# Shaping a Helical Minibinder Against YecD

A loop phenylalanine, flanked by a methionine and a proline, was the landmark of the site explored on YecD, a bacterial protein of the isochorismatase family. The binder was a 71-residue miniprotein. All structures and binding effects described here were predicted by computer, and none was measured at the bench.

Target sequence: MGKALLVIDMLNDFVDEKGSLYVGEGARKVIPFIKQKIEEFRKEACPVVFVCDSHEKDDREFEMFPPHCISGSWGSEVISELELKKEDKIVKKRRYSAFYGTDLDLYLRERGINELFLVGVCTNICVLYTAKDARERGYSVKIYKDGVASFDKSVHEFALQEMKNTLGCELI

Starting binder sequence: SRRRRELEEELAMVRFKIRVFEAMAGNAREFLEENGPDAPGGPERAERIERMDAWLERLRRRERELEAELS

A model of the two together, with the target as the first chain:
Amino acid sequence: MGKALLVIDMLNDFVDEKGSLYVGEGARKVIPFIKQKIEEFRKEACPVVFVCDSHEKDDREFEMFPPHCISGSWGSEVISELELKKEDKIVKKRRYSAFYGTDLDLYLRERGINELFLVGVCTNICVLYTAKDARERGYSVKIYKDGVASFDKSVHEFALQEMKNTLGCELI
Amino acid sequence: SRRRRELEEELAMVRFKIRVFEAMAGNAREFLEENGPDAPGGPERAERIERMDAWLERLRRRERELEAELS
């Protein structure tokens, strides 16, 4: 009966030009839209959940991938433009999906939330896999096309079609 | 086998990372082509390209190693 906004990985390391894994200009372009939606959900007293990639500095992934989103670092912080509030829910994740190894499902169920609106980066990675897990758990999922971005236009468009056609998400 | 599955999973991850870095370097190169190396943000993109290319070299070497072991 209720709805929530999931703001996925809008973190300095991905979205700031100085971030270690800066996604690209497309990620910057979606910030105003995302900010507007955050404000709308807050006005309606609907939860805004910030999903944040968070790694330990000795993560084995860094043997073959640049360090990024290290817990406690500037890189792991939500970009200042989105004006994170103390009352906002933060979900820290160590993998692609916001549901994997996190308290997200419990948090949503306790609040009677069954409809999820997704924004953030990357469309074909964390957004896609979060949408997949949400659909498998029975959530209605809506993707704001103007609020998602990726490092490559081709994979971005593919992921949007997969969410619509295969996962049964609504593109809005 | 377990060993083979582990190598196949690593190869898939390495290939994914290669695609990511190729795209990121490409985006930075497009910025420099359009705006020039001395534009605001140009030095950061040049540095990013150099770093991404270094990681790509390591990843492509690992890819070749994994392909050889799985062949």

A script chose the swaps in each variant and applied them to the parent sequence, meaning the best binder up to that point.

## 1. Binder positions 16, 23 and 24

The first variant changed Phe16 to Ile, Ala23 to Gly and Met24 to Leu, all in helix 1. The starting binder could not be placed reliably on YecD, so the old residues had no known partners.

Predicted binding was about the same, and the swaps were dropped. Leu24 rested on target Val23, while Ile16 only grazed target Tyr96 and Tyr129, and Gly23 brushed target Phe151. These contacts may have been too light to matter.

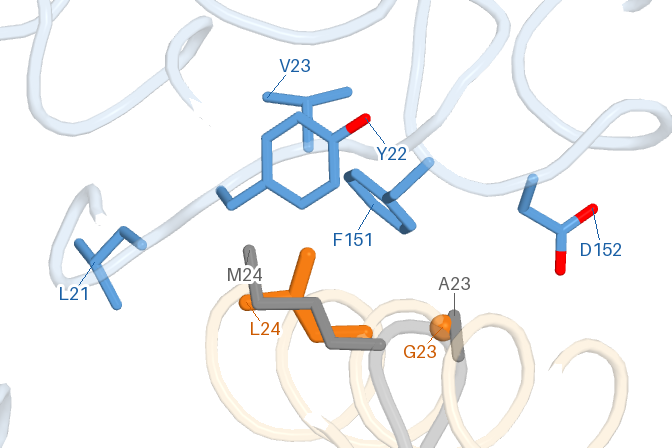
Met24 to Leu and Ala23 to Gly near target Leu21, Val23 and Phe151, with old side chains gray, new ones orange and target residues blue. Only one of the repeated predictions is pictured each time, with dashes for its possible hydrogen bonds; the discussion ignores those that don't recur across predictions.

## 2. Binder positions 17 and 29

Next came Lys17 to Met and Arg29 to Tyr, two more helix 1 residues without assignable contacts.

The variant was predicted to bind much like the parent sequence, which stayed in place. It also lacked a dependable position on the target, leaving no contacts to interpret.

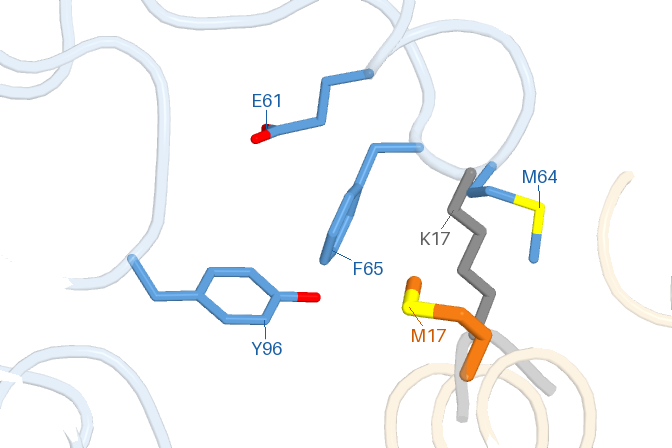
Lys17 to Met, with target Glu61, Met64, Phe65 and Tyr96.

## 3. Binder positions 13 and 19

Met13 to Asp and Arg19 to Ala also altered helix 1 of the starting binder, where neither had a known partner.

This variant was predicted to bind more tightly and became the parent sequence. Asp13 made no consistent contact and Ala19 just reached target Phe151, so the contacts did not explain the gain. Removing a long, charged arginine beside that ring may have helped, but the swaps were not tested separately.

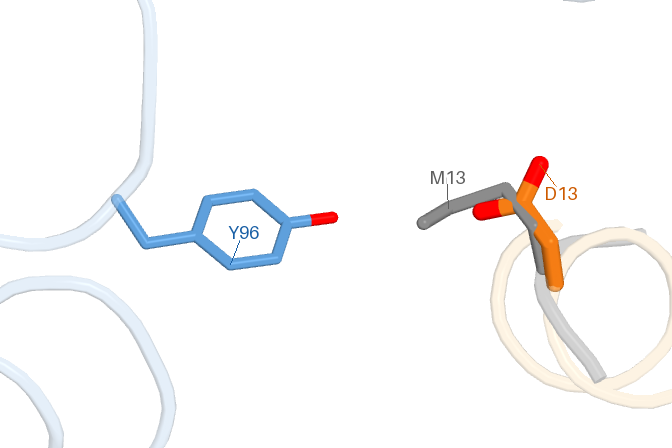
Met13 to Asp beside target Tyr96.

## 4. Binder positions 21, 44, 48 and 62

Phe21 to Met in helix 1 accompanied Glu44 to Asn, Arg48 to Lys and Arg62 to Asn in helix 2. Phe21 had covered target Phe65 and Pro66, and Glu44 had formed a salt bridge with target Lys18. Arg48 had hydrogen-bonded to the target's Glu17 backbone and leaned on its Tyr22, while Arg62 lay against target Met64.

Little changed in predicted binding, and nothing was kept. Met21 and Asn62 retained the old packing. Asn44 and Lys48 both hydrogen-bonded to the target's Glu17 backbone, and Lys48 also to its Gly19, but binder Arg51 lost a bond to the backbone of target Ser20. Gains and losses plausibly cancelled.

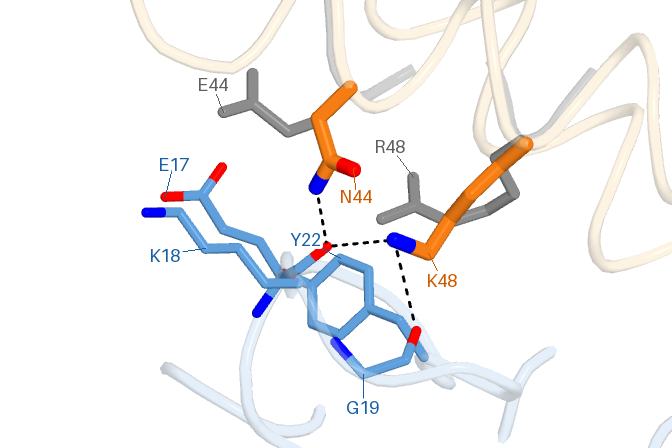
Arg48 to Lys and Glu44 to Asn, with target Glu17, Lys18, Gly19 and Tyr22.

## 5. Binder positions 21 and 59

This variant paired Phe21 to Ile, over target Phe65 and Pro66, with Leu59 to Asp, where helix 2 met target Met64.

It was predicted to bind about as tightly as before and was set aside. Both new residues kept those partners, and binder Lys17, Val20 and Met52 gained packing on target Met64, Phe65 and Pro66, respectively. Extra contacts alone were evidently no guarantee of improvement.

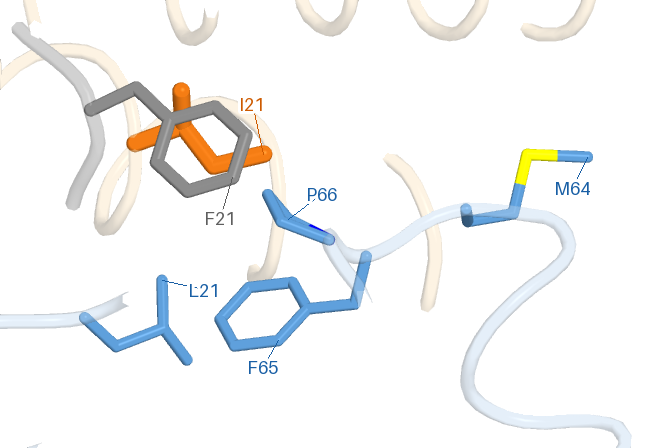
Phe21 to Ile among target Leu21, Met64, Phe65 and Pro66.

## 6. Binder positions 58 and 59

Arg58 to Lys and Leu59 to Asn changed neighbours in helix 2. The arginine had hydrogen-bonded to the backbone of target Glu63, and the leucine had touched target Met64.

Tighter binding was predicted, and both swaps were carried forward. Lys58 preserved the bond and added packing on target Met64, while Asn59 both touched that methionine and hydrogen-bonded to its backbone. An amide can donate a hydrogen bond to a carbonyl, unlike the side chains of leucine or aspartate, which may explain part of the benefit.

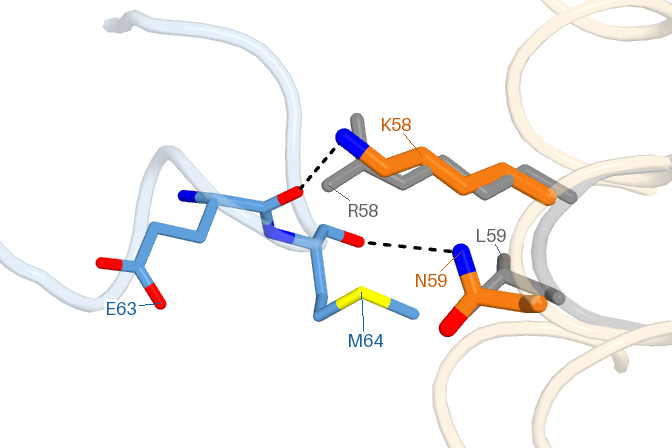
Arg58 to Lys and Leu59 to Asn beside target Glu63 and Met64.

## 7. Binder positions 16, 27 and 58

The swaps were Phe16 to Asp, Asn27 to Tyr and Lys58 to Glu. In helix 1, Phe16 had rested on target Ile125 and Asn27 had bonded to the backbone of target Phe151. Lys58 had engaged target Glu63 and Met64.

The variant was predicted to bind far more weakly and was discarded. It had no reliable placement. A charge beside isoleucine, a lost amide and a carboxylate facing a backbone carbonyl were all plausible causes.

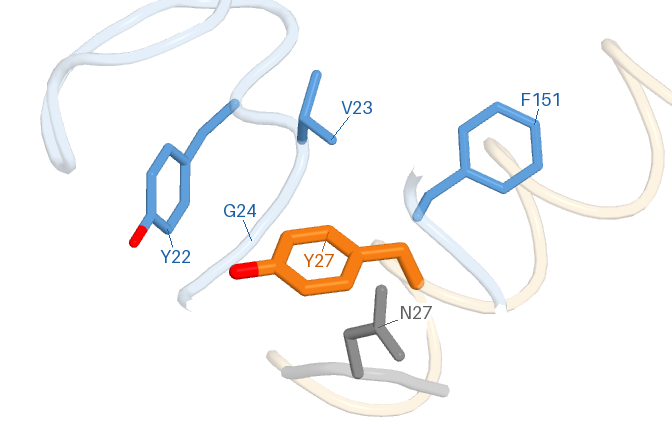
Asn27 to Tyr, with target Tyr22, Val23, Gly24 and Phe151.

## 8. Binder positions 16 and 20

Phe16 to Ile was tried again, now with Val20 to Phe. Phe16 had contacted target Ile125, and Val20, a helical turn away, target Phe65 and Phe151.

Predicted to bind more tightly, this became the parent sequence. Ile16 reached target Ile125 and Tyr129, Phe20 added target Leu21 to the valine's partners, and binder Asp13 now packed against and hydrogen-bonded to target Tyr96. A better hydrophobic fit apparently outweighed losing binder Arg45's salt bridges to target Glu17 and Glu25, along with binder Arg48's bond to the Glu17 backbone.

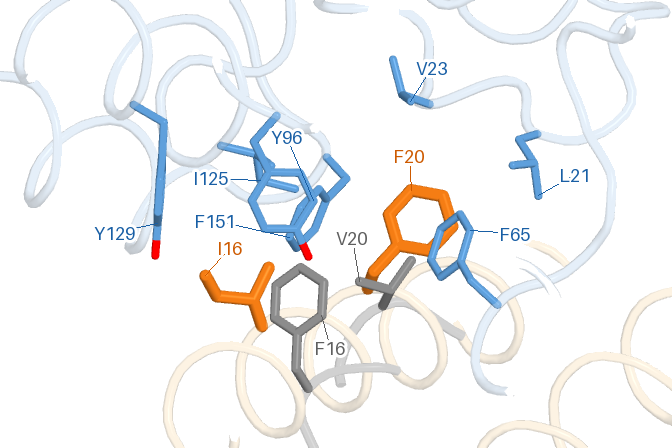
Val20 to Phe and Phe16 to Ile among target Leu21, Phe65, Tyr96, Ile125, Tyr129 and Phe151.

## 9. Binder positions 16 and 17

Ile16 to Phe came with Lys17 to Val. The isoleucine had sat against target Ile125 and Tyr129, and the lysine along target Met64 and Phe65.

Much weaker binding was predicted, so the parent sequence stood. Val17 kept the lysine's partners, but Phe16 traded target Tyr129 for Phe65. Binder Asp13 shifted from target Tyr96 to Met64, which binder Lys58 stopped touching. The larger ring may have crowded an interface already holding binder Phe20, although the valine could have contributed.

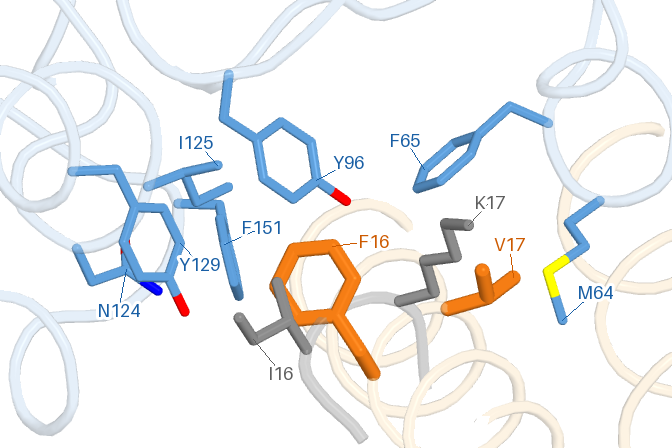
Ile16 to Phe and Lys17 to Val, with target Met64, Phe65, Tyr96, Ile125 and Tyr129.

## 10. Binder positions 20, 21 and 58

This variant combined Phe20 to Arg, Phe21 to Leu and Lys58 to Ala. Between them, the rings had covered target Leu21, Phe65, Pro66 and Phe151, while the lysine held target Glu63 and Met64.

It was predicted to bind more weakly and was not retained. Arg20 exchanged packing on target Leu21 for a bond to its backbone, binder Leu21 kept the old partners, and Ala58 lost the bond to target Glu63. That loss, or a charge among hydrophobic residues, probably cost more than binder Lys17's new salt bridge to target Glu61 returned.

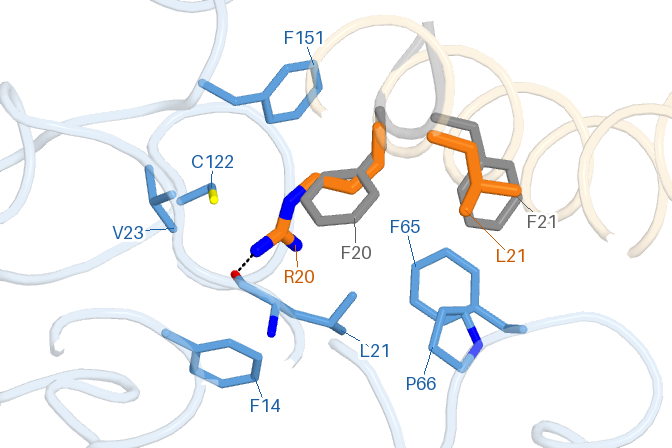
Phe20 to Arg and Phe21 to Leu near target Leu21, Phe65, Pro66 and Phe151.

## 11. Binder positions 17, 20 and 23

Helix 1 received Lys17 to Glu, Phe20 to Tyr and Ala23 to Arg. Lys17 had touched target Met64 and Phe65, Phe20 had spanned target Leu21, Phe65 and Phe151, and Ala23 had adjoined that last ring.

The prediction was for far weaker binding, and the variant was dropped. No trustworthy arrangement emerged. New charges and a hydroxyl may have suited this oily surface poorly, or arginine may have been too large.

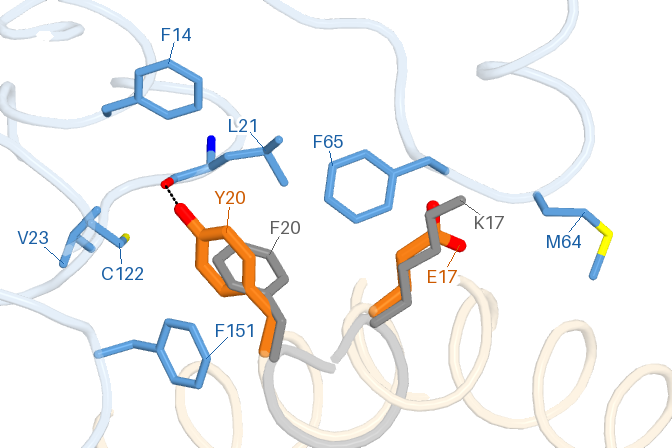
Phe20 to Tyr and Lys17 to Glu, with target Leu21, Met64, Phe65 and Phe151.

## 12. Binder positions 17, 19 and 59

Here the swaps were Lys17 to Arg, Ala19 to Glu and Asn59 to Met. Lys17 had lain along target Met64 and Phe65, Ala19 had touched target Phe151, and Asn59 had bonded to the target's Met64 backbone.

This variant was predicted to bind much more weakly, leaving the parent sequence unchanged. Arg17 gained a bond to that backbone, but Met59 made none, and binder Lys58 lost its packing on target Met64. Glu19 lay against target Phe151, where a charge may have been unwelcome, as the third variant also suggested.

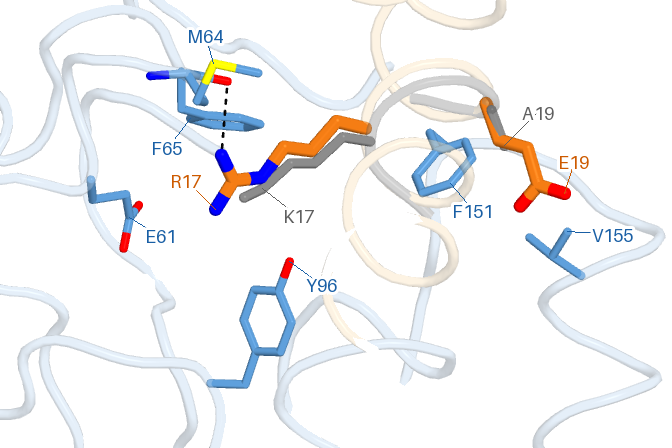
Lys17 to Arg and Ala19 to Glu near target Glu61, Met64, Phe65 and Phe151.

## 13. Binder positions 23 and 55

Ala23 to Met was paired with Trp55 to His. The alanine had abutted target Phe151, and the helix 2 tryptophan had stretched across target Glu63 through Pro66.

Predicted binding weakened sharply, and neither swap was kept. The binder could no longer be positioned with confidence. Methionine may have overfilled a tight space, or the smaller, more polar histidine may have covered the target poorly.

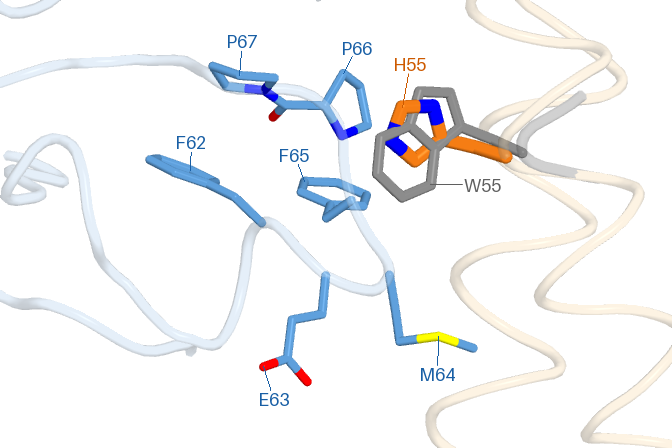
Trp55 to His, with target Glu63, Met64, Phe65 and Pro66.

## 14. Binder positions 20, 43, 44 and 55

Phe20 to Met joined Pro43 to Lys, Glu44 to Ile and Trp55 to Phe. Phe20 had contacted target Leu21, Phe65 and Phe151, and Trp55 target Glu63 through Pro66. Pro43 and Glu44, in helix 2, had no lasting partners in this parent sequence.

The variant was predicted to bind more tightly, and all four swaps were adopted. Met20 retained target Phe65 and Phe151, and Phe55 retained target Met64 through Pro66. Ile44 met target Lys18, while Lys43 found no regular partner. Binder Arg45 and Arg48 regained their links to target Glu17. Slimmer but still hydrophobic side chains perhaps let helix 2 settle better, though no swap was isolated.

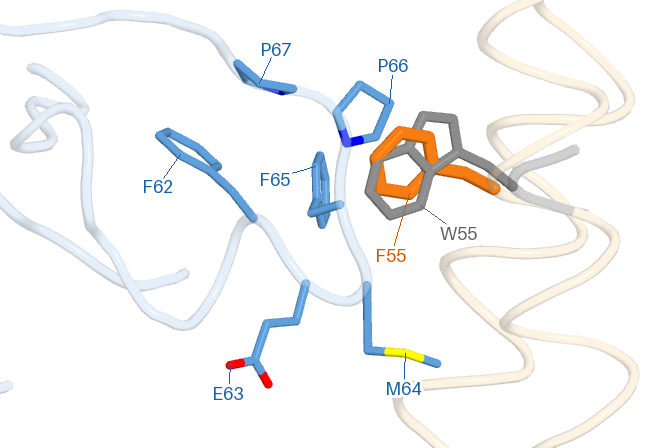
Trp55 to Phe beside target Glu63, Met64, Phe65 and Pro66.

## 15. Binder positions 12, 23 and 24

Ala12 to Val accompanied Ala23 to Gly and Met24 to Leu in helix 1. Ala12 had lacked a stable contact, Ala23 had touched target Phe151, and Met24 had rested on target Leu21.

Binding was predicted to tighten, and the swaps were kept. Val12 grazed target Tyr129, Gly23 skimmed target Phe151, and Leu24 bridged target Leu21 and Phe151. Binder Met20 also reached target Leu21, and binder Asn27 bonded to the backbone of target Val23, suggesting a closer fit. Gly23 and Leu24 had brought no gain in the first variant, so any benefit probably depended on the surrounding sequence.

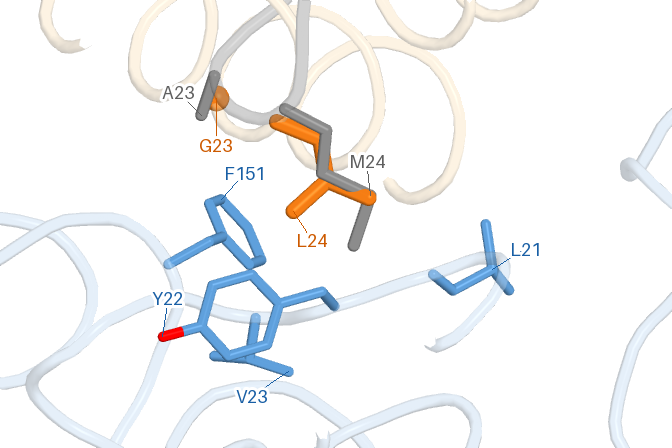
Met24 to Leu and Ala23 to Gly, with target Leu21, Tyr22, Val23 and Phe151.

## What YecD asked of a binder

Variant 15 was the best overall. It had a confidently modelled interface and was predicted to bind far more tightly than the starting design.

Final binder sequence: SRRRRELEEELVDVRIKIAMFEGLAGNAREFLEENGPDAPGGKIRAERIERMDAFLEKNRRRERELEAELS

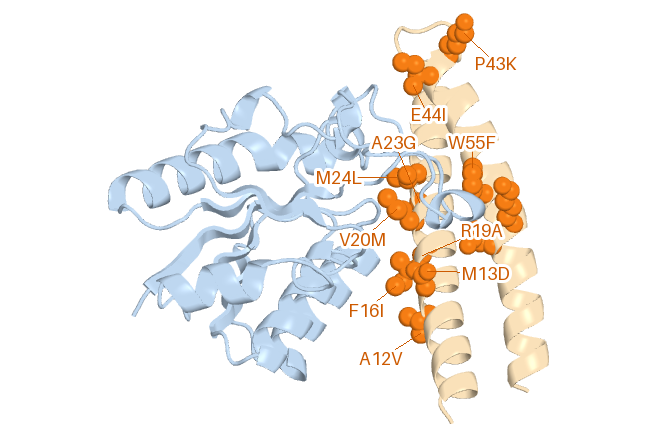
The final complex, with the target pale blue, the binder pale orange and side chains that differ from the start as orange spheres.

The predictions favored a hydrophobic core around target Phe65 and Phe151. On helix 1, branched Ile16 met target Tyr96, Ile125 and Tyr129, while nonpolar Met20 and Leu24 covered target Leu21 and Phe151. Binder Lys17, Met20, Phe21 and Phe55 surrounded target Phe65, and position 21 appeared to tolerate other hydrophobic residues.

Around that core, they favored polar side chains able to form hydrogen bonds. Binder Asp13 paired with target Tyr96 and binder Arg45 with target Glu17, while binder Asn27, Arg48, Lys58 and Asn59 all bonded to the target's backbone.

They disfavored variants with charges at binder positions 16, 19 or 20, bulk at 23, phenylalanines at both 16 and 20, histidine at 55, or the loss of a hydrogen-bond donor at 58 or 59. Once an interface had formed, every variant replacing binder Lys17 also fared much worse. Because swaps always came in groups, these preferences remained inferences from combinations.